Reshaping a minibinder against a HEAT repeat domain

The surface that the binder covered ran across several helices and connecting loops of a HEAT repeat domain-containing protein from Streptosporangiaceae. It offered a mixture of chemistry: nonpolar phenylalanine, leucine and methionine side chains, positively charged lysines and arginines, and polar glutamines and asparagines. Nothing was measured in a laboratory; the structures were computed, and every effect was judged from the predicted interface.

The target sequence was: MEVVKDYPDTRFGVALNKTVPIEVLRELARDKDSRVRSMVAPKNKATADILASLADDEDEGIHQQVAGHTNTPTEVVVPLLEDSWEEVRQMARWNLARRGHSIE

The starting binder, 82 residues long, was: SSLEEAAEKLLAKIRKNKDDEIDLDDIDNEDIQYLIFMVYGPKRLSKGIRFYNRFLRLPSDNNGKVSKEEFKEFLEEILKRR

The two are predicted to dock like this:
Amino acid sequence: MEVVKDYPDTRFGVALNKTVPIEVLRELARDKDSRVRSMVAPKNKATADILASLADDEDEGIHQQVAGHTNTPTEVVVPLLEDSWEEVRQMARWNLARRGHSIE
Amino acid sequence: SSLEEAAEKLLAKIRKNKDDEIDLDDIDNEDIQYLIFMVYGPKRLSKGIRFYNRFLRLPSDNNGKVSKEEFKEFLEEILKRR
């Protein structure tokens, strides 16, 4: 609530701050506006629970961001191998490969 | 302005690199995100997010490297849309 006081009343400005508390990011990850949620997914400090919730997002661009994120749990990335967008599938394959995962 | 300062921060990183190519892992993704938001704002943010997603995929498409010229063109494209 107070985190938006110094900007025009948009949650985008809050999401841009590198010092934003994780609890605020968690709240913004559930924002009604997919553009706000897209600002959360790329954050270096986005936690595994935040990224797991975003993996089911209706916005495919957010799926791509989740699929490529270092902090996304492997079990969350694996279902994205079957995502409807080729770009998401490609990112998931790349991320799993760099982690050394073989499906055997 | 804040926009020009953000762009200059990224360009300065390129200038410090002595190779013709840069490792995108050396670029803070949040600096790119900030630049995009400053240009596109709330009304065009979806287009900016597509630019960001394309940038994010570059390591998977290009063995993690992109030329300095390509990165400068990326920054110029963002700035020219403001």

The binder met the target mainly through its second and third helices. Binder F37 and L45 lay against target F12 and M39, while binder D28 and D31 formed salt bridges with target K18. Each round made one or two replacements in the current lead, the best design up to that point, and was compared with it.

Round 1 tried D28→F + Q33→A, which came out behind in the prediction. Binder D28, in a loop, had paired with target K18. Q33, in the second helix, had rested on target M39 and P42 and hydrogen-bonded to the backbone of M39. Phenylalanine carries no charge and alanine has little reach, so either could have contributed. The variant could not be placed reliably on the target, and the starting design remained the lead.

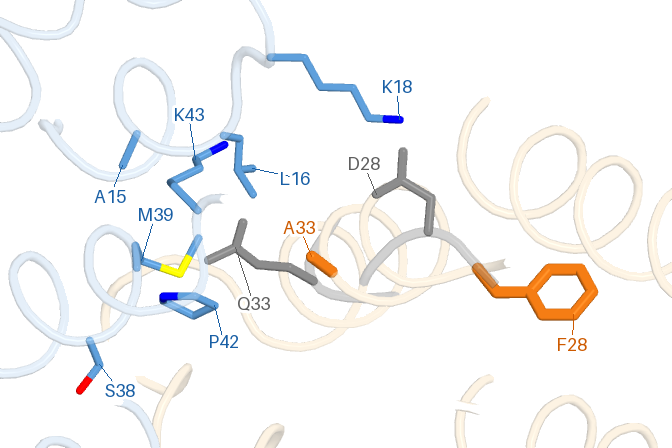
D28→F + Q33→A laid onto the earlier design's pose near target K18, M39 and P42, with old side chains gray, new ones orange and target residues blue. Each close-up shows one of several predicted models, with close polar atoms joined by dashes; the description keeps to bonds found in a majority of the models.

In round 2, F37→I also fell behind. From the second helix, the binder's phenylalanine had covered target F12, L16 and M39 together. Isoleucine is nonpolar too, but it is smaller and branches close to the backbone, and no dependable binding position emerged with it. The patch probably needed the breadth of the ring as well as its oily character.

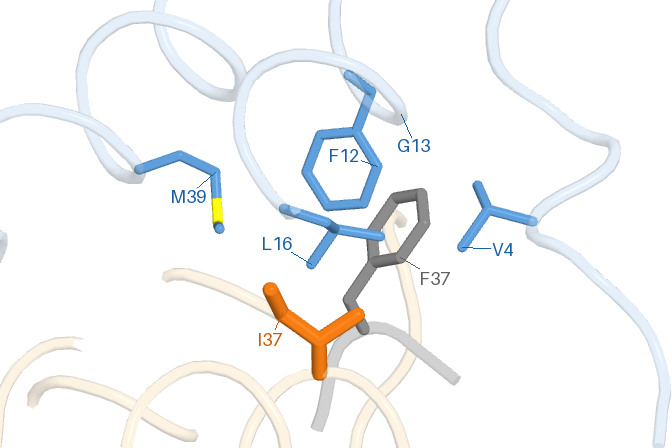
F37→I beside target F12, L16 and M39.

Round 3 combined P42→D + N53→Y and finished behind the lead. The binder's loop proline had lain on target F12, and N53, in the third helix, had touched target Q64 and hydrogen-bonded to Q65. A charge beside an aromatic ring or a bulky group among the glutamines might each have been unwelcome, but the variant's placement was too uncertain to tell.

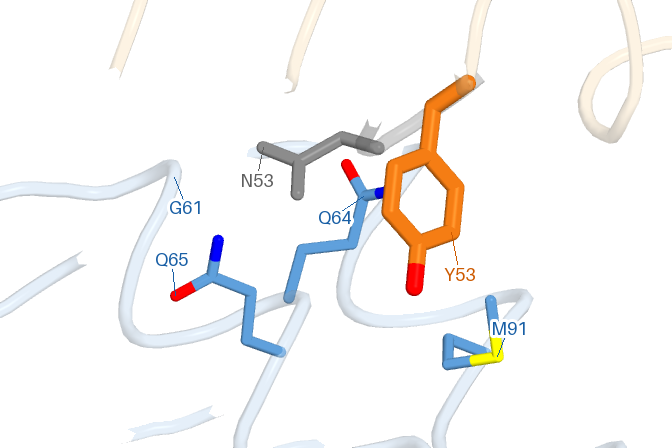
N53→Y laid onto the earlier design's pose near target Q64 and Q65.

N29→M, in round 4, came out ahead and became the current lead. Neither side chain at this second-helix position made a steady contact with the target. Elsewhere, binder D25 gained contact with target R98, I49 with R35, and Y52 with Q65, while binder D28 lost its salt bridge to target K18 and N53 its packing against Q64. Methionine generally suits a helix better than asparagine does, so an indirect effect on the fold was plausible.

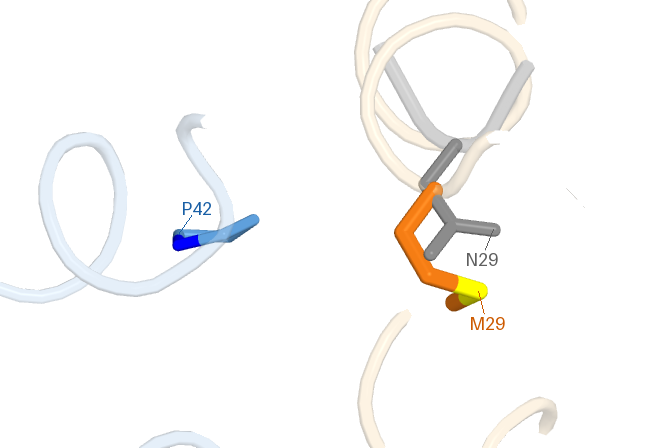
N29→M near target P42.

Round 5 tested Y34→P, and the prediction put it far behind. The binder's tyrosine had leaned on target L16; with proline, the binder found no reliable position. Proline lacks the backbone hydrogen that a helix needs, so it probably distorted the second helix, which also carried E30, D31 and F37.

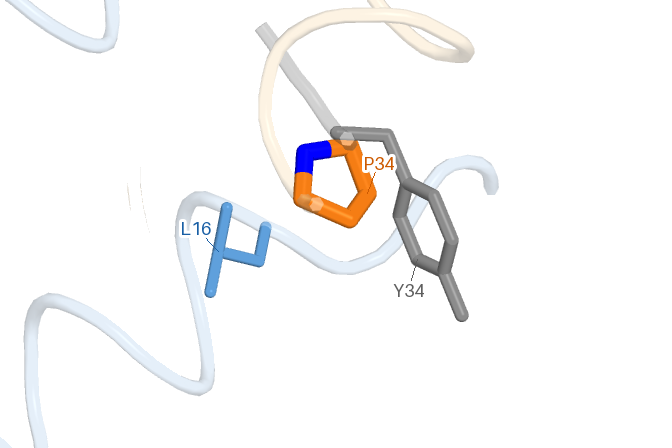
Y34→P beside target L16.

The pair in round 6, D25→S + D31→Y, trailed by a wide margin. Binder D25, in a loop, had formed a salt bridge with target R98, and D31, in the second helix, had formed another with target K18. Both charges disappeared at once, and the binder could no longer be placed with confidence. The cost could not be divided between the two replacements.

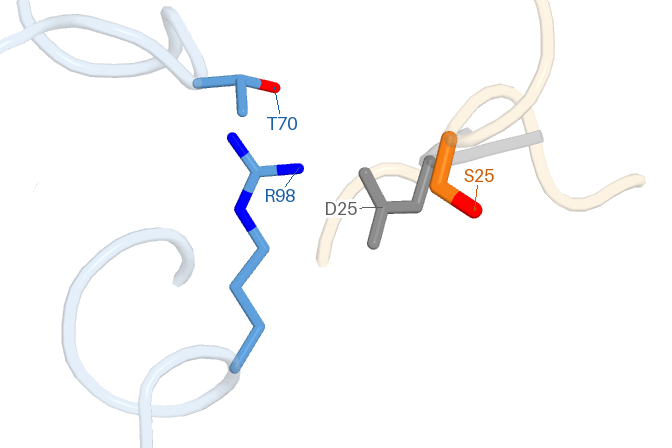
D25→S laid onto the earlier design's pose near target T70 and R98.

With Q33→M in round 7, the design moved ahead, and the replacement was kept. The glutamine had touched target L16, M39 and P42 and hydrogen-bonded to the M39 backbone. Methionine retained only the contact with target P42. Farther away, binder L24 reached target M91, and binder E30 stopped packing against target N44. The hydrogen bond was evidently dispensable. A long nonpolar side chain may have suited these nonpolar neighbors, although the contacts alone did not explain the gain.

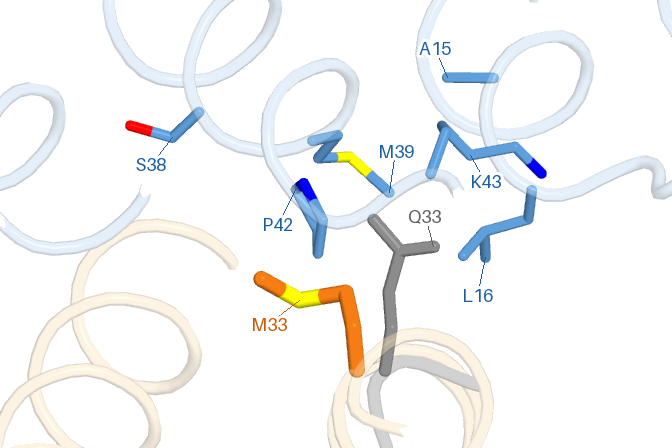
Q33→M among target L16, M39 and P42.

Round 8 introduced S46→D + S60→D and came out far behind, with no trustworthy arrangement of the complex. Both serines belonged to the binder's third helix. S46 had only grazed target R35, and S60 had skimmed target Q64, E87, Q90 and M91. Aspartate at 60 would have brought a negative charge close to target E87, a plausible source of repulsion, but neither replacement was tested alone.

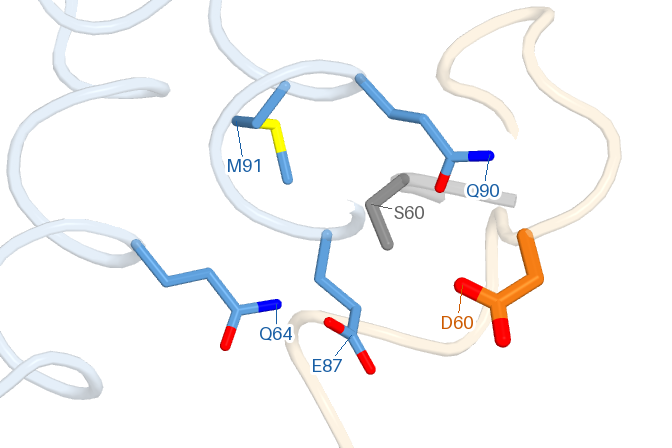
S60→D laid onto the earlier design's pose near target Q64, E87, Q90 and M91.

In round 9, L24→F came out ahead and gave a new lead. The binder's loop leucine had touched target M91 and W94, whereas phenylalanine settled on W94 alone. Its flat ring may have matched the tryptophan better. Binder E30 also gained contact with target K18, and the backbones of binder P42 and N53 formed hydrogen bonds to target R35 and Q64, respectively.

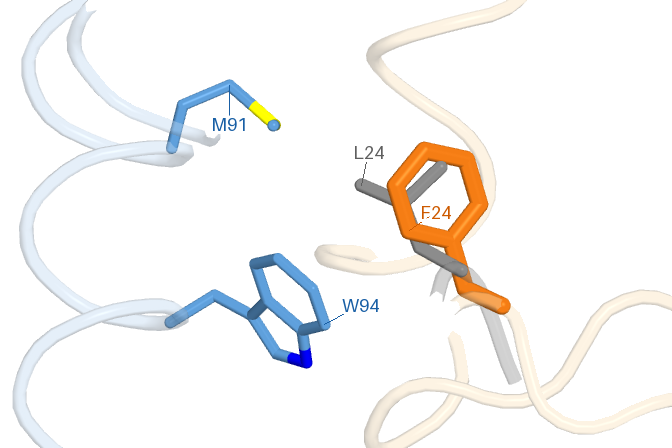
L24→F beside target M91 and W94.

Round 10 paired L3→I + L45→I, and the prediction placed it ahead, so both were carried forward. Position 3, in the first helix, had no steady target contact before or after. In the third helix, L45 had lain against target F12 and R35, and isoleucine added M39 to these. Binder E30 lost its packing on target K18, and binder P42 its backbone bond to R35. A better nonpolar fit at 45 was a reasonable explanation, though an internal effect of position 3 could not be excluded.

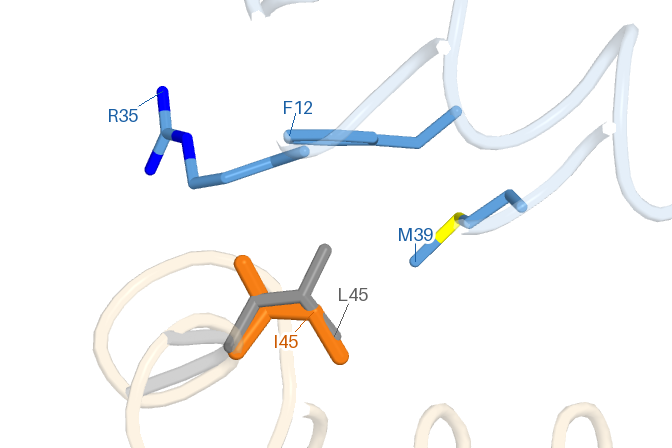
L45→I against target F12, R35 and M39.

E30→S + G64→Y, tried in round 11, landed far behind. From the second helix, binder E30 had formed a salt bridge with target K43 and hydrogen bonds to both the side chain and backbone of target N44. Serine is uncharged and probably too short to do the same. Binder G64, in a loop, had just brushed target W94, where tyrosine would add considerable bulk. The variant's position was unresolved, leaving either replacement suspect.

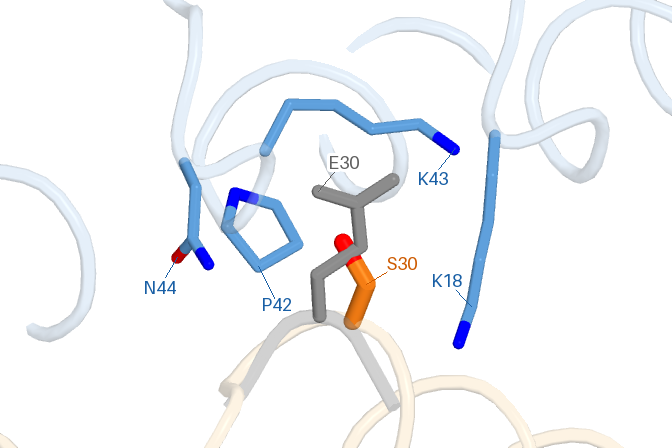
E30→S near target K18, K43 and N44.

Round 12 made the single replacement E30→I, which also came out far behind. Isoleucine lay against target L16 and K18, abandoning the glutamate's bonds to K43 and N44. Binder D25 traded its packing on target W94 and R98 for a hydrogen bond to T70, and binder I45 left target M39. Binder N53 and R57 gained contacts with target Q64 and M91. This rearrangement suggested that the glutamate's polar bonds had helped hold the whole binder in position.

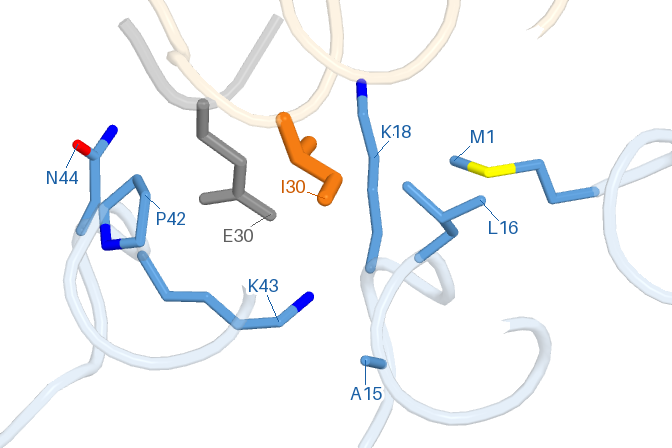
E30→I near target L16, K18, K43 and N44.

In round 13, P42→Y + G64→F fell well short of the lead in the prediction. Where the binder's proline had touched only target F12, tyrosine reached P8, D9, F12 and R35 and hydrogen-bonded to D33. Phenylalanine at binder 64 pressed against target Q90 and W94. The added contacts thus did not account for the result. Proline and glycine both shape loops in unusual ways, and losing either may have strained the backbone.

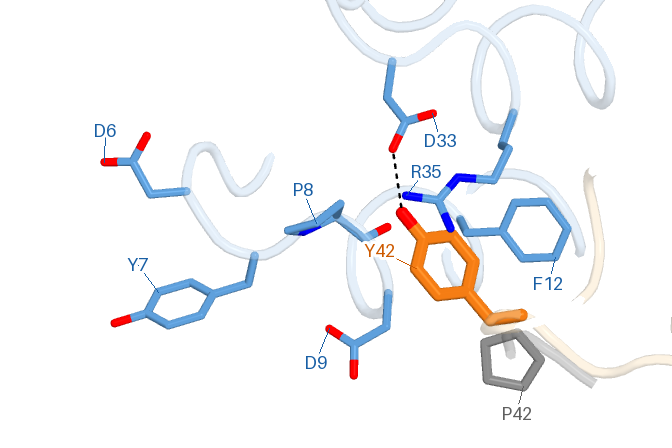
P42→Y among target P8, D9, F12, D33 and R35.

Round 14 brought D28→S + G41→I, and the design dropped far behind, with no reliable placement. Binder D28 had by then been hydrogen-bonding to target N44, a bond that the shorter serine might not have kept. G41 had no steady target contact, but it lay in the loop after the second helix, where a branched side chain could have hindered the turn. The two effects could not be separated.

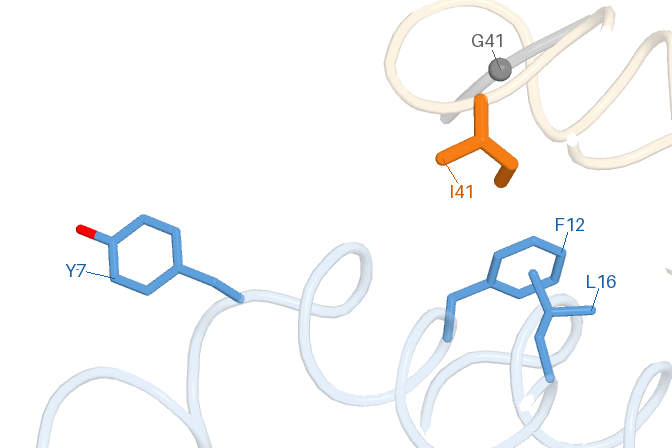
G41→I near target Y7, F12 and L16.

D25→H + Y34→E came out ahead in round 15 and became the current lead. Binder D25 had touched target W94 and formed a salt bridge with R98. Histidine kept contact with both, added T70, and hydrogen-bonded to T70, R98 and the backbone of G68, as suited a ring that can both donate and accept such bonds. Glutamate at binder 34 exchanged the tyrosine's contact with target L16 for a salt bridge to K18.

Other contacts shifted too. Binder D23 took over the salt bridge to target R98, S46 hydrogen-bonded to target R35, and the N63 backbone to target W94. Binder K9 no longer sat near the like charge of target K18, while binder M33 and Y52 stopped packing on target P42. Either replacement could have supplied the gain. That glutamate was accepted at 34 supported the idea that proline had harmed the helix there.

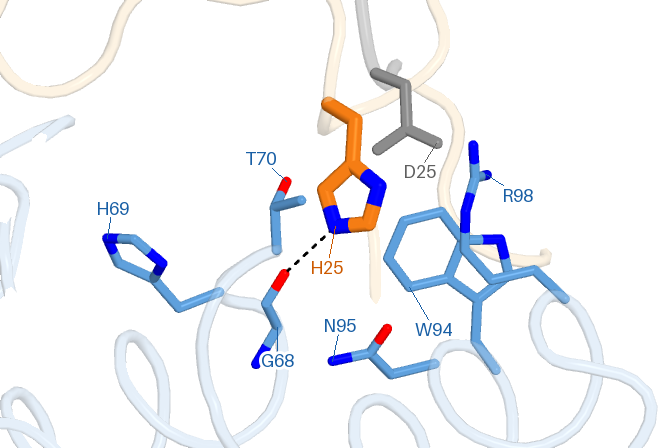
D25→H among target G68, T70, W94 and R98.

Round 16 tested Y52→H, which came out about level, so the lead was unchanged. The third-helix tyrosine had only marginal contact with target P42 and Q65, and histidine merely brushed Q65. Binder M33 regained target P42, while the bond from binder D23 to target R98 and the contacts of I45 and S46 with target R35 were lost. The position seemed peripheral enough to accept either ring.

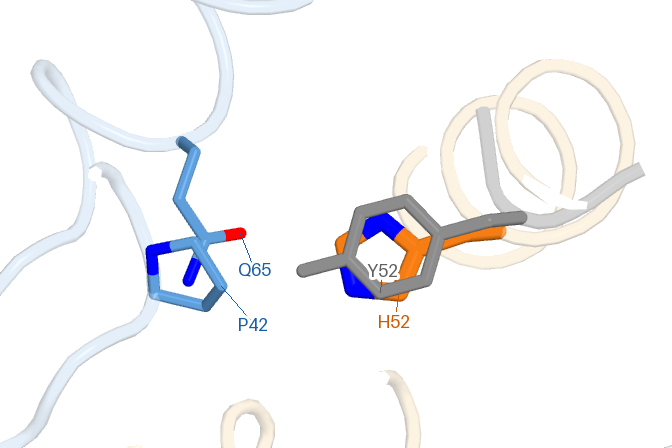
Y52→H near target P42 and Q65.

In round 17, L56→V ended up far behind. The leucine, in the third helix, had packed against target Q64 and Q65 and hydrogen-bonded to Q64 through its backbone. Valine kept the packing but lost that bond. Binder E30 and Y52 gained contacts with target N44 and P42, but binder F37 and P42 both lost target F12, and binder K9 again approached target K18. The shorter side chain, less suited to a helix, may have shifted the binder off the nonpolar patch.

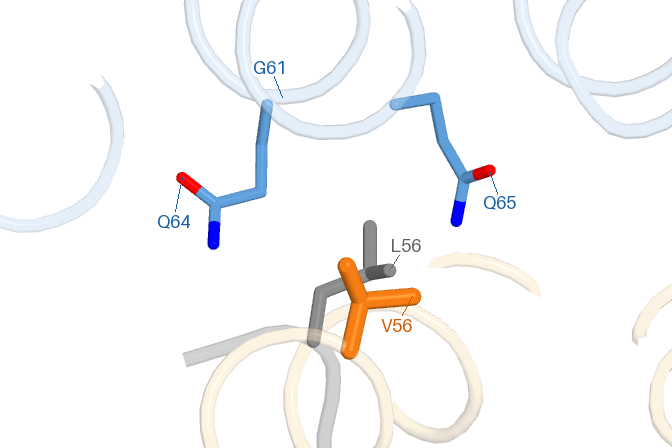
L56→V beside target G61, Q64 and Q65.

The best design overall was the lead from round 15, which carried L3→I + L24→F + D25→H + N29→M + Q33→M + Y34→E + L45→I. It came out far ahead of the starting design, and its interface was predicted with confidence.

Its sequence was: SSIEEAAEKLLAKIRKNKDDEIDFHDIDMEDIMELIFMVYGPKRISKGIRFYNRFLRLPSDNNGKVSKEEFKEFLEEILKRR

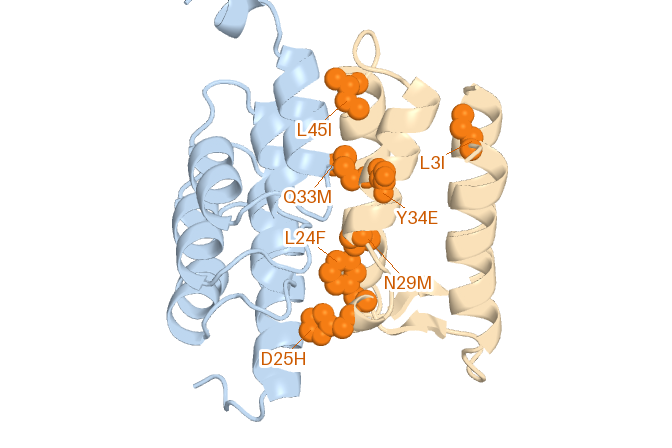
The whole final complex, with the target pale blue, the binder pale orange and the side chains that differ from the start as orange spheres.

The predictions favored nonpolar cover for target F12, L16 and M39, supplied by a broad aromatic ring at binder 37, methionine at 33, proline at 42 and isoleucine at 45. Beside this patch they favored acidic side chains, above all glutamate at binder 30 for target K43 and N44, with binder D31 and E34 facing target K18 and D28 bonding to N44. Around target W94 and R98, the preferred design offered an aromatic ring at binder 24, a hydrogen-bonding histidine at 25 and an aspartate at 23. Leucine at binder 56 suited target Q64 and Q65.

The predictions disfavored proline at 34 within the second helix, a nonpolar side chain at 30, and smaller branched side chains at 37 and 56. On the weaker evidence of paired replacements, they also argued against negative charge near target E87, against giving up the binder's loop proline at 42, and against bulky groups in place of its glycines at 41 and 64.